Antibody Recognition of a TRAM Domain-Containing Protein

The target is a TRAM domain-containing protein from Verrucomicrobiales, and the sequence shown may be one domain of it. The site spans strands and neighboring loops, where hydrophobic side chains lie among basic and acidic ones.

Target sequence: MMEIADRIETVAVIRRVLSPRTCHAVLPNGKEVFGTIGKRQPDFPLHEGASVRIRMHVADFSYGEMLEAA

Starting antibody Fv: VH: QVQLVQSGAEVKKPGASVKVSCKASGYTFTDYDIHWVRQAPGQGLEWMGYIDPESGNTKYNEKFKGKATMTSDTSASTAYMELSSLRSDDTAVYYCARIGDTYGITFGYWGQGTTVTVSS VL: DIVMTQSPSTLSASVGDRVTITCKASQSIDDDLAWYQQKPGKAPKLLISDADDLASGVPSRFSGSGSGTEFTLTISSLQPDDFATYFCQQTSSYPFTFGQGTKLEIK

Predicted starting complex, target first:
Amino acid sequence: MMEIADRIETVAVIRRVLSPRTCHAVLPNGKEVFGTIGKRQPDFPLHEGASVRIRMHVADFSYGEMLEAA
Amino acid sequence: QVQLVQSGAEVKKPGASVKVSCKASGYTFTDYDIHWVRQAPGQGLEWMGYIDPESGNTKYNEKFKGKATMTSDTSASTAYMELSSLRSDDTAVYYCARIGDTYGITFGYWGQGTTVTVSS
Amino acid sequence: DIVMTQSPSTLSASVGDRVTITCKASQSIDDDLAWYQQKPGKAPKLLISDADDLASGVPSRFSGSGSGTEFTLTISSLQPDDFATYFCQQTSSYPFTFGQGTKLEIK
């Protein structure tokens, strides 16, 4: 029996802050992702140019949950 | 304040098409995807897909591929959804929605809905 | 697709009652669950994000709980304005899916 992980984590760079909890970030391959902060990270400030660890579903990298500053 | 205003109700015959509009205001239109959600009479909600107004990229729920076509006009701050080859079971209220400013992904802002009635 | 199953489908209650609505996911969605309220002829309104985080302007009598596969929405003391249909939604993976709804009616 084999189980396949459905989530992936990487480091993205914040391109544009949209609200205290939302941003556009750029993945290492240059693709833009819409990022949100999960509630486990409630006071995680967002800054343009900062690196963040982001978790995304392997089927679509359009949205990601930002986990921590990288 | 964020507002999504949709076009008015439509009555169509089977085989026709319809194009619903969703005009956004109160934010930079290209900053957020526009999602579309369907609700058949007396039924629950179904996510149909989204368009990214900045790139024109779309993602569709597989159920609606070939039925729905999502586009946008950034100069008008307006998203569109066209439904083709209409059937009576396409009768529903169609909503546009934008992600809210919450933790996680949620639909915090909704259009008022557009009723599409398909009758023979 | 992740199937979201709500129970009950219809709930009759009186003003002042405590009510609980359950939502179950067919696989783990962590806490990626939202709750919406919908009144006839109106668009849904967001109540709860990330399973338990109350949206801005929503009365404190609403609360959410759960993680993984089982979630609840609780109204601690039902008010006349609360008679509506309630939907849960998962945003853990595409396609995003909703529960079929729970209609909360006046007894």

All structures here are modeled rather than measured, so every effect on binding is a prediction. Numbering is sequential along each chain. Antibody residues are marked heavy or light, and unmarked residues belong to the target. Each mutant is built on and compared with the template, the best design so far.

1. Heavy T28L + heavy D101K changes a CDR-H1 threonine that grazes R16 and a CDR-H3 aspartate that rests against S19 and makes a backbone hydrogen bond with R21. The mutant severely underperforms in silico and is dropped. No reliable complex emerges. A lysine near R21 may be repelled, although the two swaps cannot be judged separately.

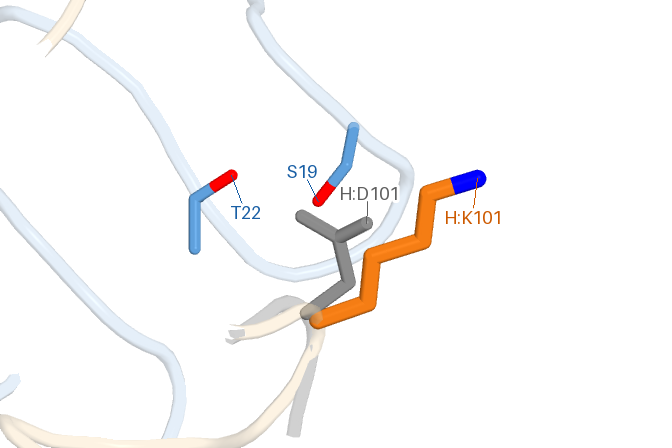
Heavy D101K is overlaid on the template's pose near S19 and T22, with the old side chain gray, the new one orange and target residues blue. Each close-up shows one of several predicted models, with close polar atoms joined by dashes; a bond that most other predictions lack is treated as absent in the text.

2. Heavy H35R + light D30N replaces a CDR-H1 histidine hydrogen-bonded to Y63 and a CDR-L1 aspartate salt-bridged to R7. The pair is predicted to be harmless, and the template stands. Neither new residue keeps a steady contact, and heavy K59 loses its salt bridge with D60, suggesting that these polar links are dispensable here.

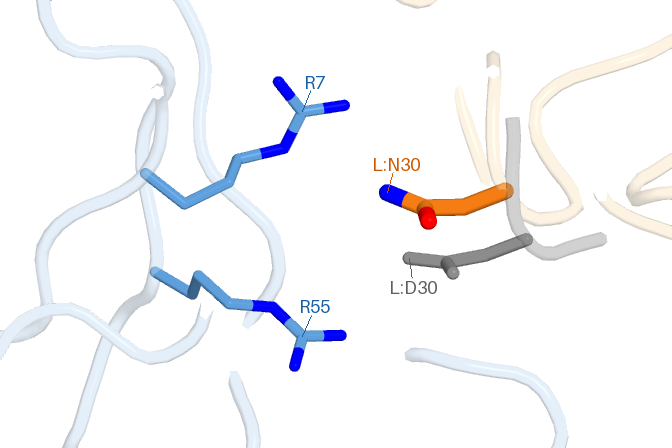
Light D30N is shown with R7 and R55.

3. Heavy D33I + heavy I105Y alters a CDR-H1 aspartate hydrogen-bonded to Y63 and a CDR-H3 isoleucine lying against F34 and Y63. The mutant ranks about level and is not adopted. Heavy I33 makes no lasting contact, while heavy Y105 covers the same rings as before. Heavy Y50 gains packing with S62, and heavy Y103 a hydrogen bond to R21, so gains may offset the loss.

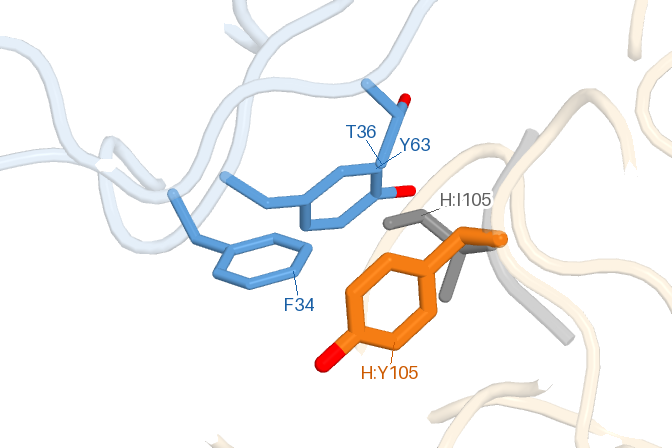
Heavy I105Y appears beside F34, T36 and Y63.

4. Light S92Y + light Y94L changes CDR-L3, where the serine hydrogen-bonds to R7 and the tyrosine leans on D60 and Y63. This mutant comes out ahead in the prediction and becomes the template. Light Y92 spreads over D6, R7 and H57, while light L94 retains only D60. Heavy Y50 settles against S62, and heavy K59 stops packing against D60 but keeps the salt bridge. Either the broader ring at light 92 or the smaller side chain at light 94 could explain the gain.

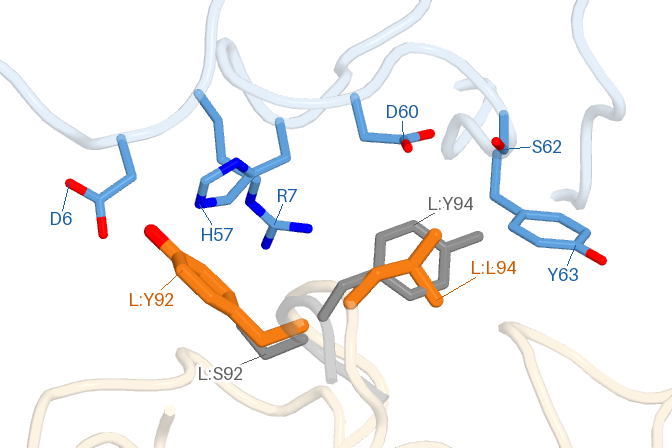
Light S92Y + light Y94L is shown with D6, R7, H57, D60, S62 and Y63.

5. Heavy K59E + light S93K reverses the charge of the CDR-H2 lysine paired with D60 and replaces a CDR-L3 serine touching H57. It ranks far lower, leaving the template unchanged. Its placement on the target is uncertain. Glutamate may repel D60, and lysine may be too long for the space beside H57.

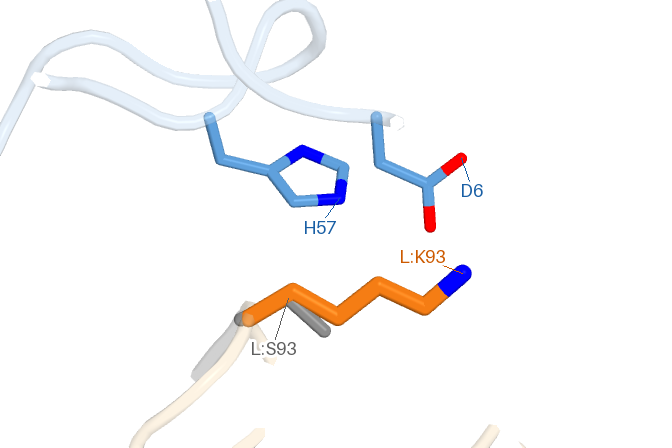
Light S93K is overlaid on the template's pose near D6 and H57.

6. Heavy K59Y + light S93N puts neutral residues at the same positions, facing D60 and H57. The pair is predicted to be very harmful and is discarded. Again there is no dependable pose. Charge repulsion cannot explain both mutants, so loss of the lysine or crowding at light 93 is a likelier shared cause.

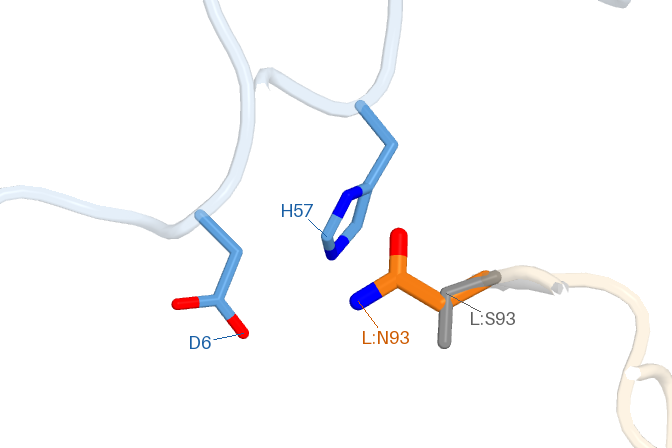
Light S93N is superimposed on the template's pose beside D6 and H57.

7. Heavy G108D + light Y92S changes a CDR-H3 glycine with no steady contact and reverts the tyrosine covering D6, R7 and H57. The prediction is roughly a tie, so the template keeps light Y92. Heavy D108 remains unengaged, light S92 regains its hydrogen bond to R7, and heavy D101 adds one to T22. The tyrosine seems inessential, unless the heavy swap compensates for its removal.

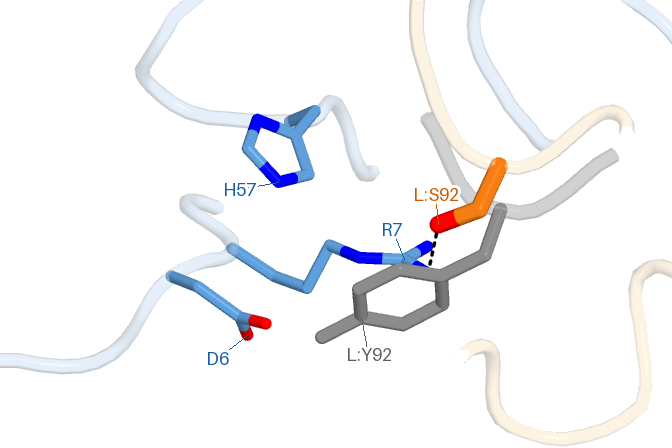
Light Y92S is shown with D6, R7 and H57.

8. Heavy Y32H + heavy I105G replaces a CDR-H1 tyrosine that lies against L18 and F34 and hydrogen-bonds to T22, along with the isoleucine now touching F34, T36 and Y63. The mutant falls far behind in the prediction and is set aside. Its contacts cannot be assigned, but both swaps remove nonpolar surface around F34, a plausible cause.

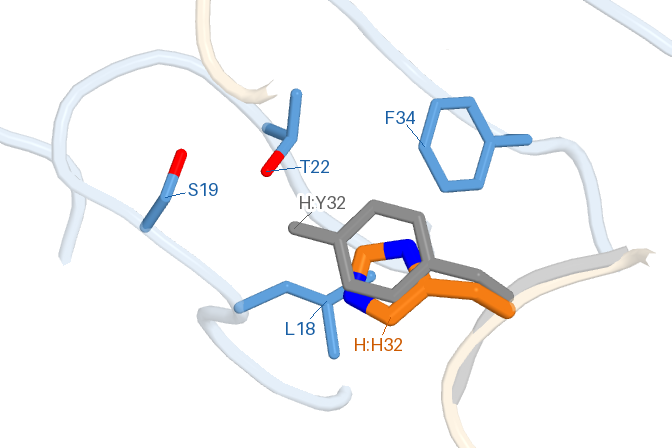
Heavy Y32H is overlaid on the template's pose among L18, S19, T22 and F34.

9. Heavy Y103V + heavy I105L changes CDR-H3. The tyrosine lies along I37, G38 and K39 and both touches and hydrogen-bonds to R21 and D43, while the isoleucine meets F34, T36 and Y63. The mutant underperforms in silico and is not kept. Heavy V103 reaches only R21, G38 and K39, without hydrogen bonds, and heavy L105 loses T36. Heavy H35 and heavy Y50 also lose packing, and heavy K59 its salt bridge. Valine's short reach and lack of a hydroxyl probably contribute.

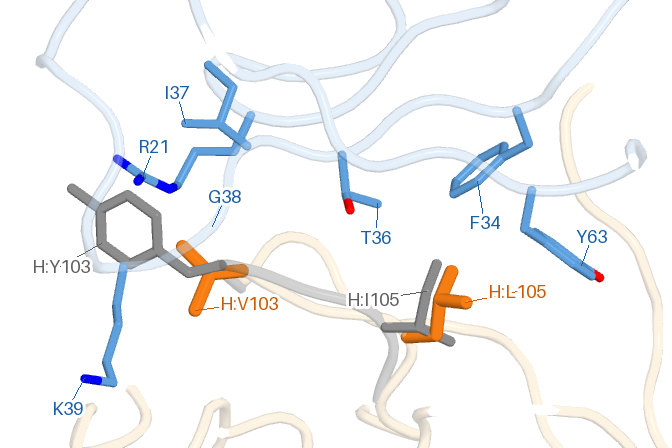
Heavy Y103V + heavy I105L appears with R21, F34, T36, I37, G38, K39 and Y63.

10. Heavy D31Y + light D52W exchanges aspartates for aromatics. The first, in CDR-H1, forms a salt bridge with R16, touches L18 and makes a backbone hydrogen bond with H24. The second, in CDR-L2, pairs with K39. The mutant ranks far lower, and the template stays. No trustworthy pose results, perhaps because neutral rings cannot replace carboxylates opposite these basic residues.

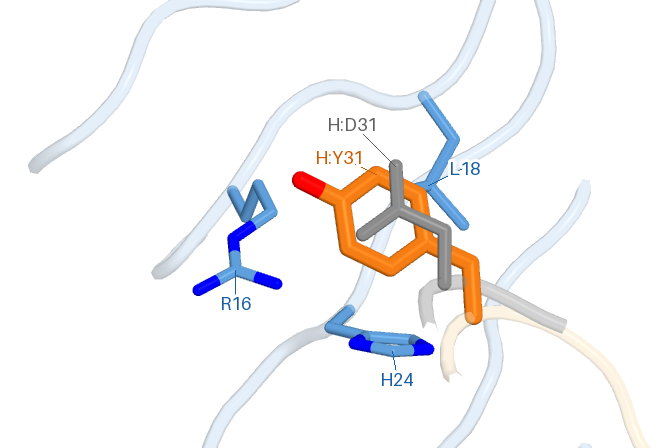
Heavy D31Y is shown with R16, L18 and H24.

11. Heavy Y103Q + light D52K replaces the tyrosine spanning R21, I37 to K39 and D43, and the aspartate paired with K39. Predicted to be highly harmful, the swaps are dropped. The binding geometry is unresolved. Glutamine lacks the ring's flat surface, and the new lysine would presumably repel K39.

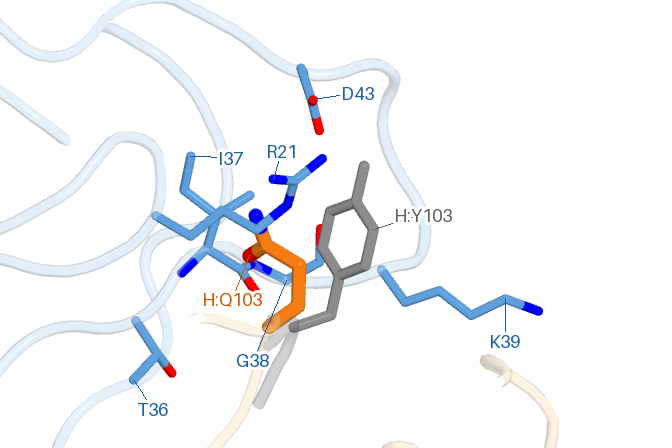
Heavy Y103Q is overlaid on the template's pose near R21, I37, G38, K39 and D43.

12. Heavy Y32R + light Y92F changes the tyrosine at L18, T22 and F34 and the one at D6, R7 and H57. The template outperforms this mutant by a wide margin in silico and is retained. No convincing complex forms. Since light 92 accepts serine in mutant 7, suspicion falls mainly on the arginine, which brings charge to a hydrophobic patch.

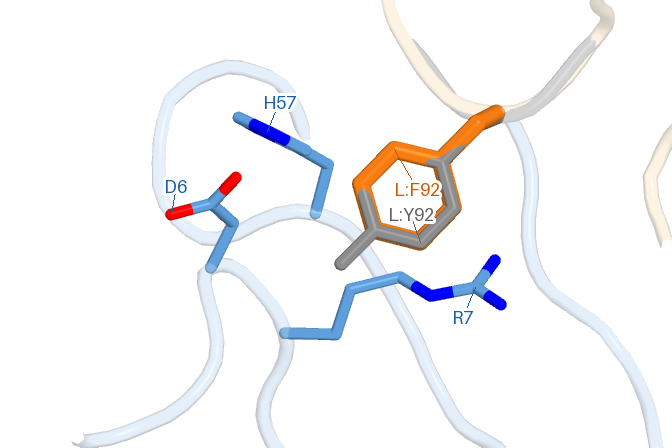
Light Y92F is superimposed on the template's pose beside D6, R7 and H57.

13. Heavy D31Y + light Q27N combines the swap of R16's salt-bridge partner with the shortening of a CDR-L1 glutamine that brushes D6. It comes out far behind in the prediction and is discarded. The pose is uncertain, but the light swap is mild and mutant 10 shares heavy D31Y, making that swap the likely cause.

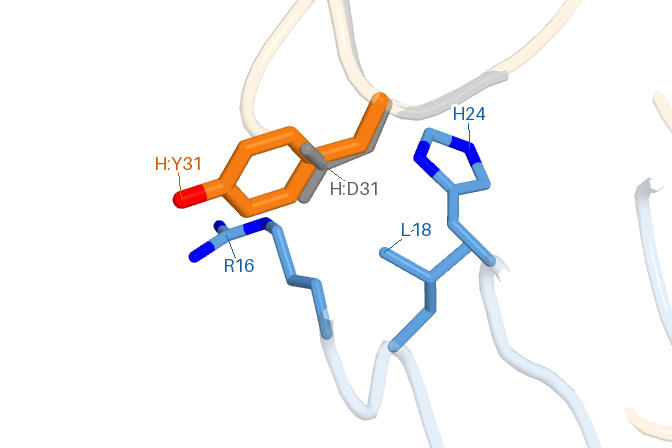
Heavy D31Y is overlaid on the template's pose near R16, L18 and H24.

14. Heavy I99Q + light Y92R replaces a CDR-H3 isoleucine resting on F34 and the tyrosine over D6, R7 and H57. The mutant ranks much lower, so the template holds. It cannot be placed reliably. Polar glutamine may suit F34 poorly, and arginine may be repelled by R7.

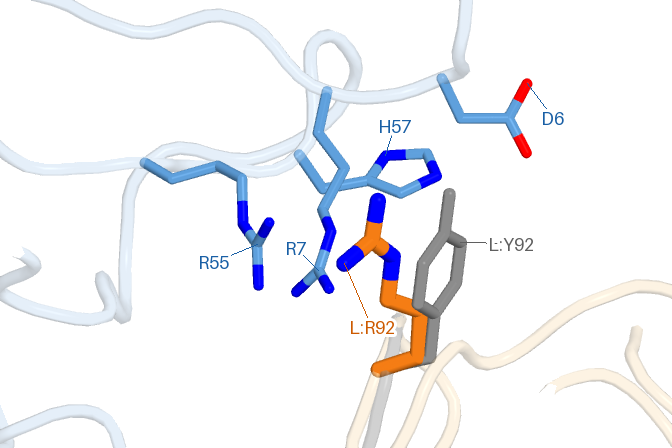
Light Y92R is laid onto the template's pose among D6, R7, R55 and H57.

15. Light D31Y + light L94V changes a CDR-L1 aspartate that only skims K39 and R40 in the template, and the CDR-L3 leucine touching D60. The mutant greatly outperforms the template in silico and replaces it. Light Y31 lies against R40, and light V94 meets A59 and D60. Light D53 gains a salt bridge with K39. Heavy Y50 trades packing with S62 for a hydrogen bond to D60, heavy K59 trades its salt bridge for a hydrogen bond to the A59 backbone, and heavy I105 leaves F34. Aromatic rings pack well against arginine, and compact valine may let the target loop settle closer, but neither swap can be credited alone.

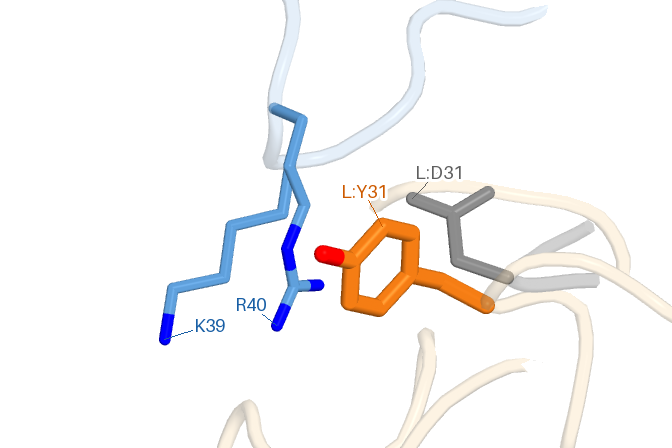
Light D31Y is shown with K39 and R40.

The best design is mutant 15, which carries light D31Y + light S92Y + light Y94V relative to the start and ranks far higher in the prediction.

Final Fv: VH: QVQLVQSGAEVKKPGASVKVSCKASGYTFTDYDIHWVRQAPGQGLEWMGYIDPESGNTKYNEKFKGKATMTSDTSASTAYMELSSLRSDDTAVYYCARIGDTYGITFGYWGQGTTVTVSS VL: DIVMTQSPSTLSASVGDRVTITCKASQSIDYDLAWYQQKPGKAPKLLISDADDLASGVPSRFSGSGSGTEFTLTISSLQPDDFATYFCQQTYSVPFTFGQGTKLEIK

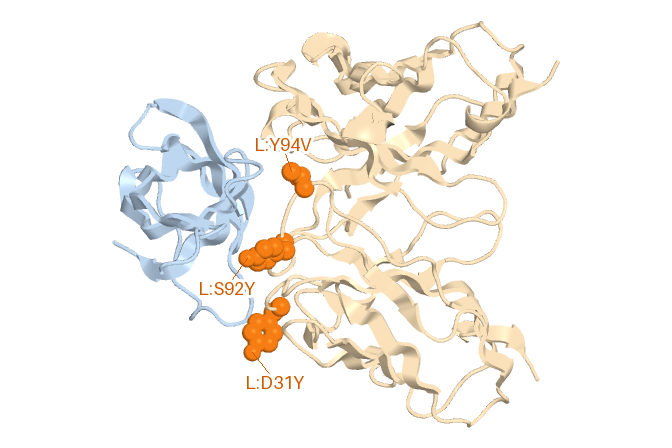
The whole final complex shows the target in pale blue and the antibody in pale orange, with side chains that differ from the start as orange spheres.

For this target, the predictions favor a hydrophobic center with acidic residues around it, although paired swaps make each assignment an inference. Heavy Y32 and heavy I99 supply aromatic and aliphatic cover for the patch formed by L18, F34 and Y63. Heavy 105 appears to need bulk, with isoleucine or tyrosine both serving, and heavy Y103 offers a ring and a hydroxyl to the loop from I37 to D43. At the rim, the models favor aspartate at heavy 31 opposite R16 and an acidic CDR-L2 opposite K39.

The predicted gains come from the light chain, with tyrosine at light 31, a compact aliphatic residue at light 94 and, less certainly, tyrosine at light 92. Heavy K59 and the small light S93 are best retained, whereas the polar contacts of heavy 33, heavy 35 and light 30 appear replaceable. The predictions disfavor shrinking the central side chains or making them strongly polar, and placing positive charge near R7, R21 or K39.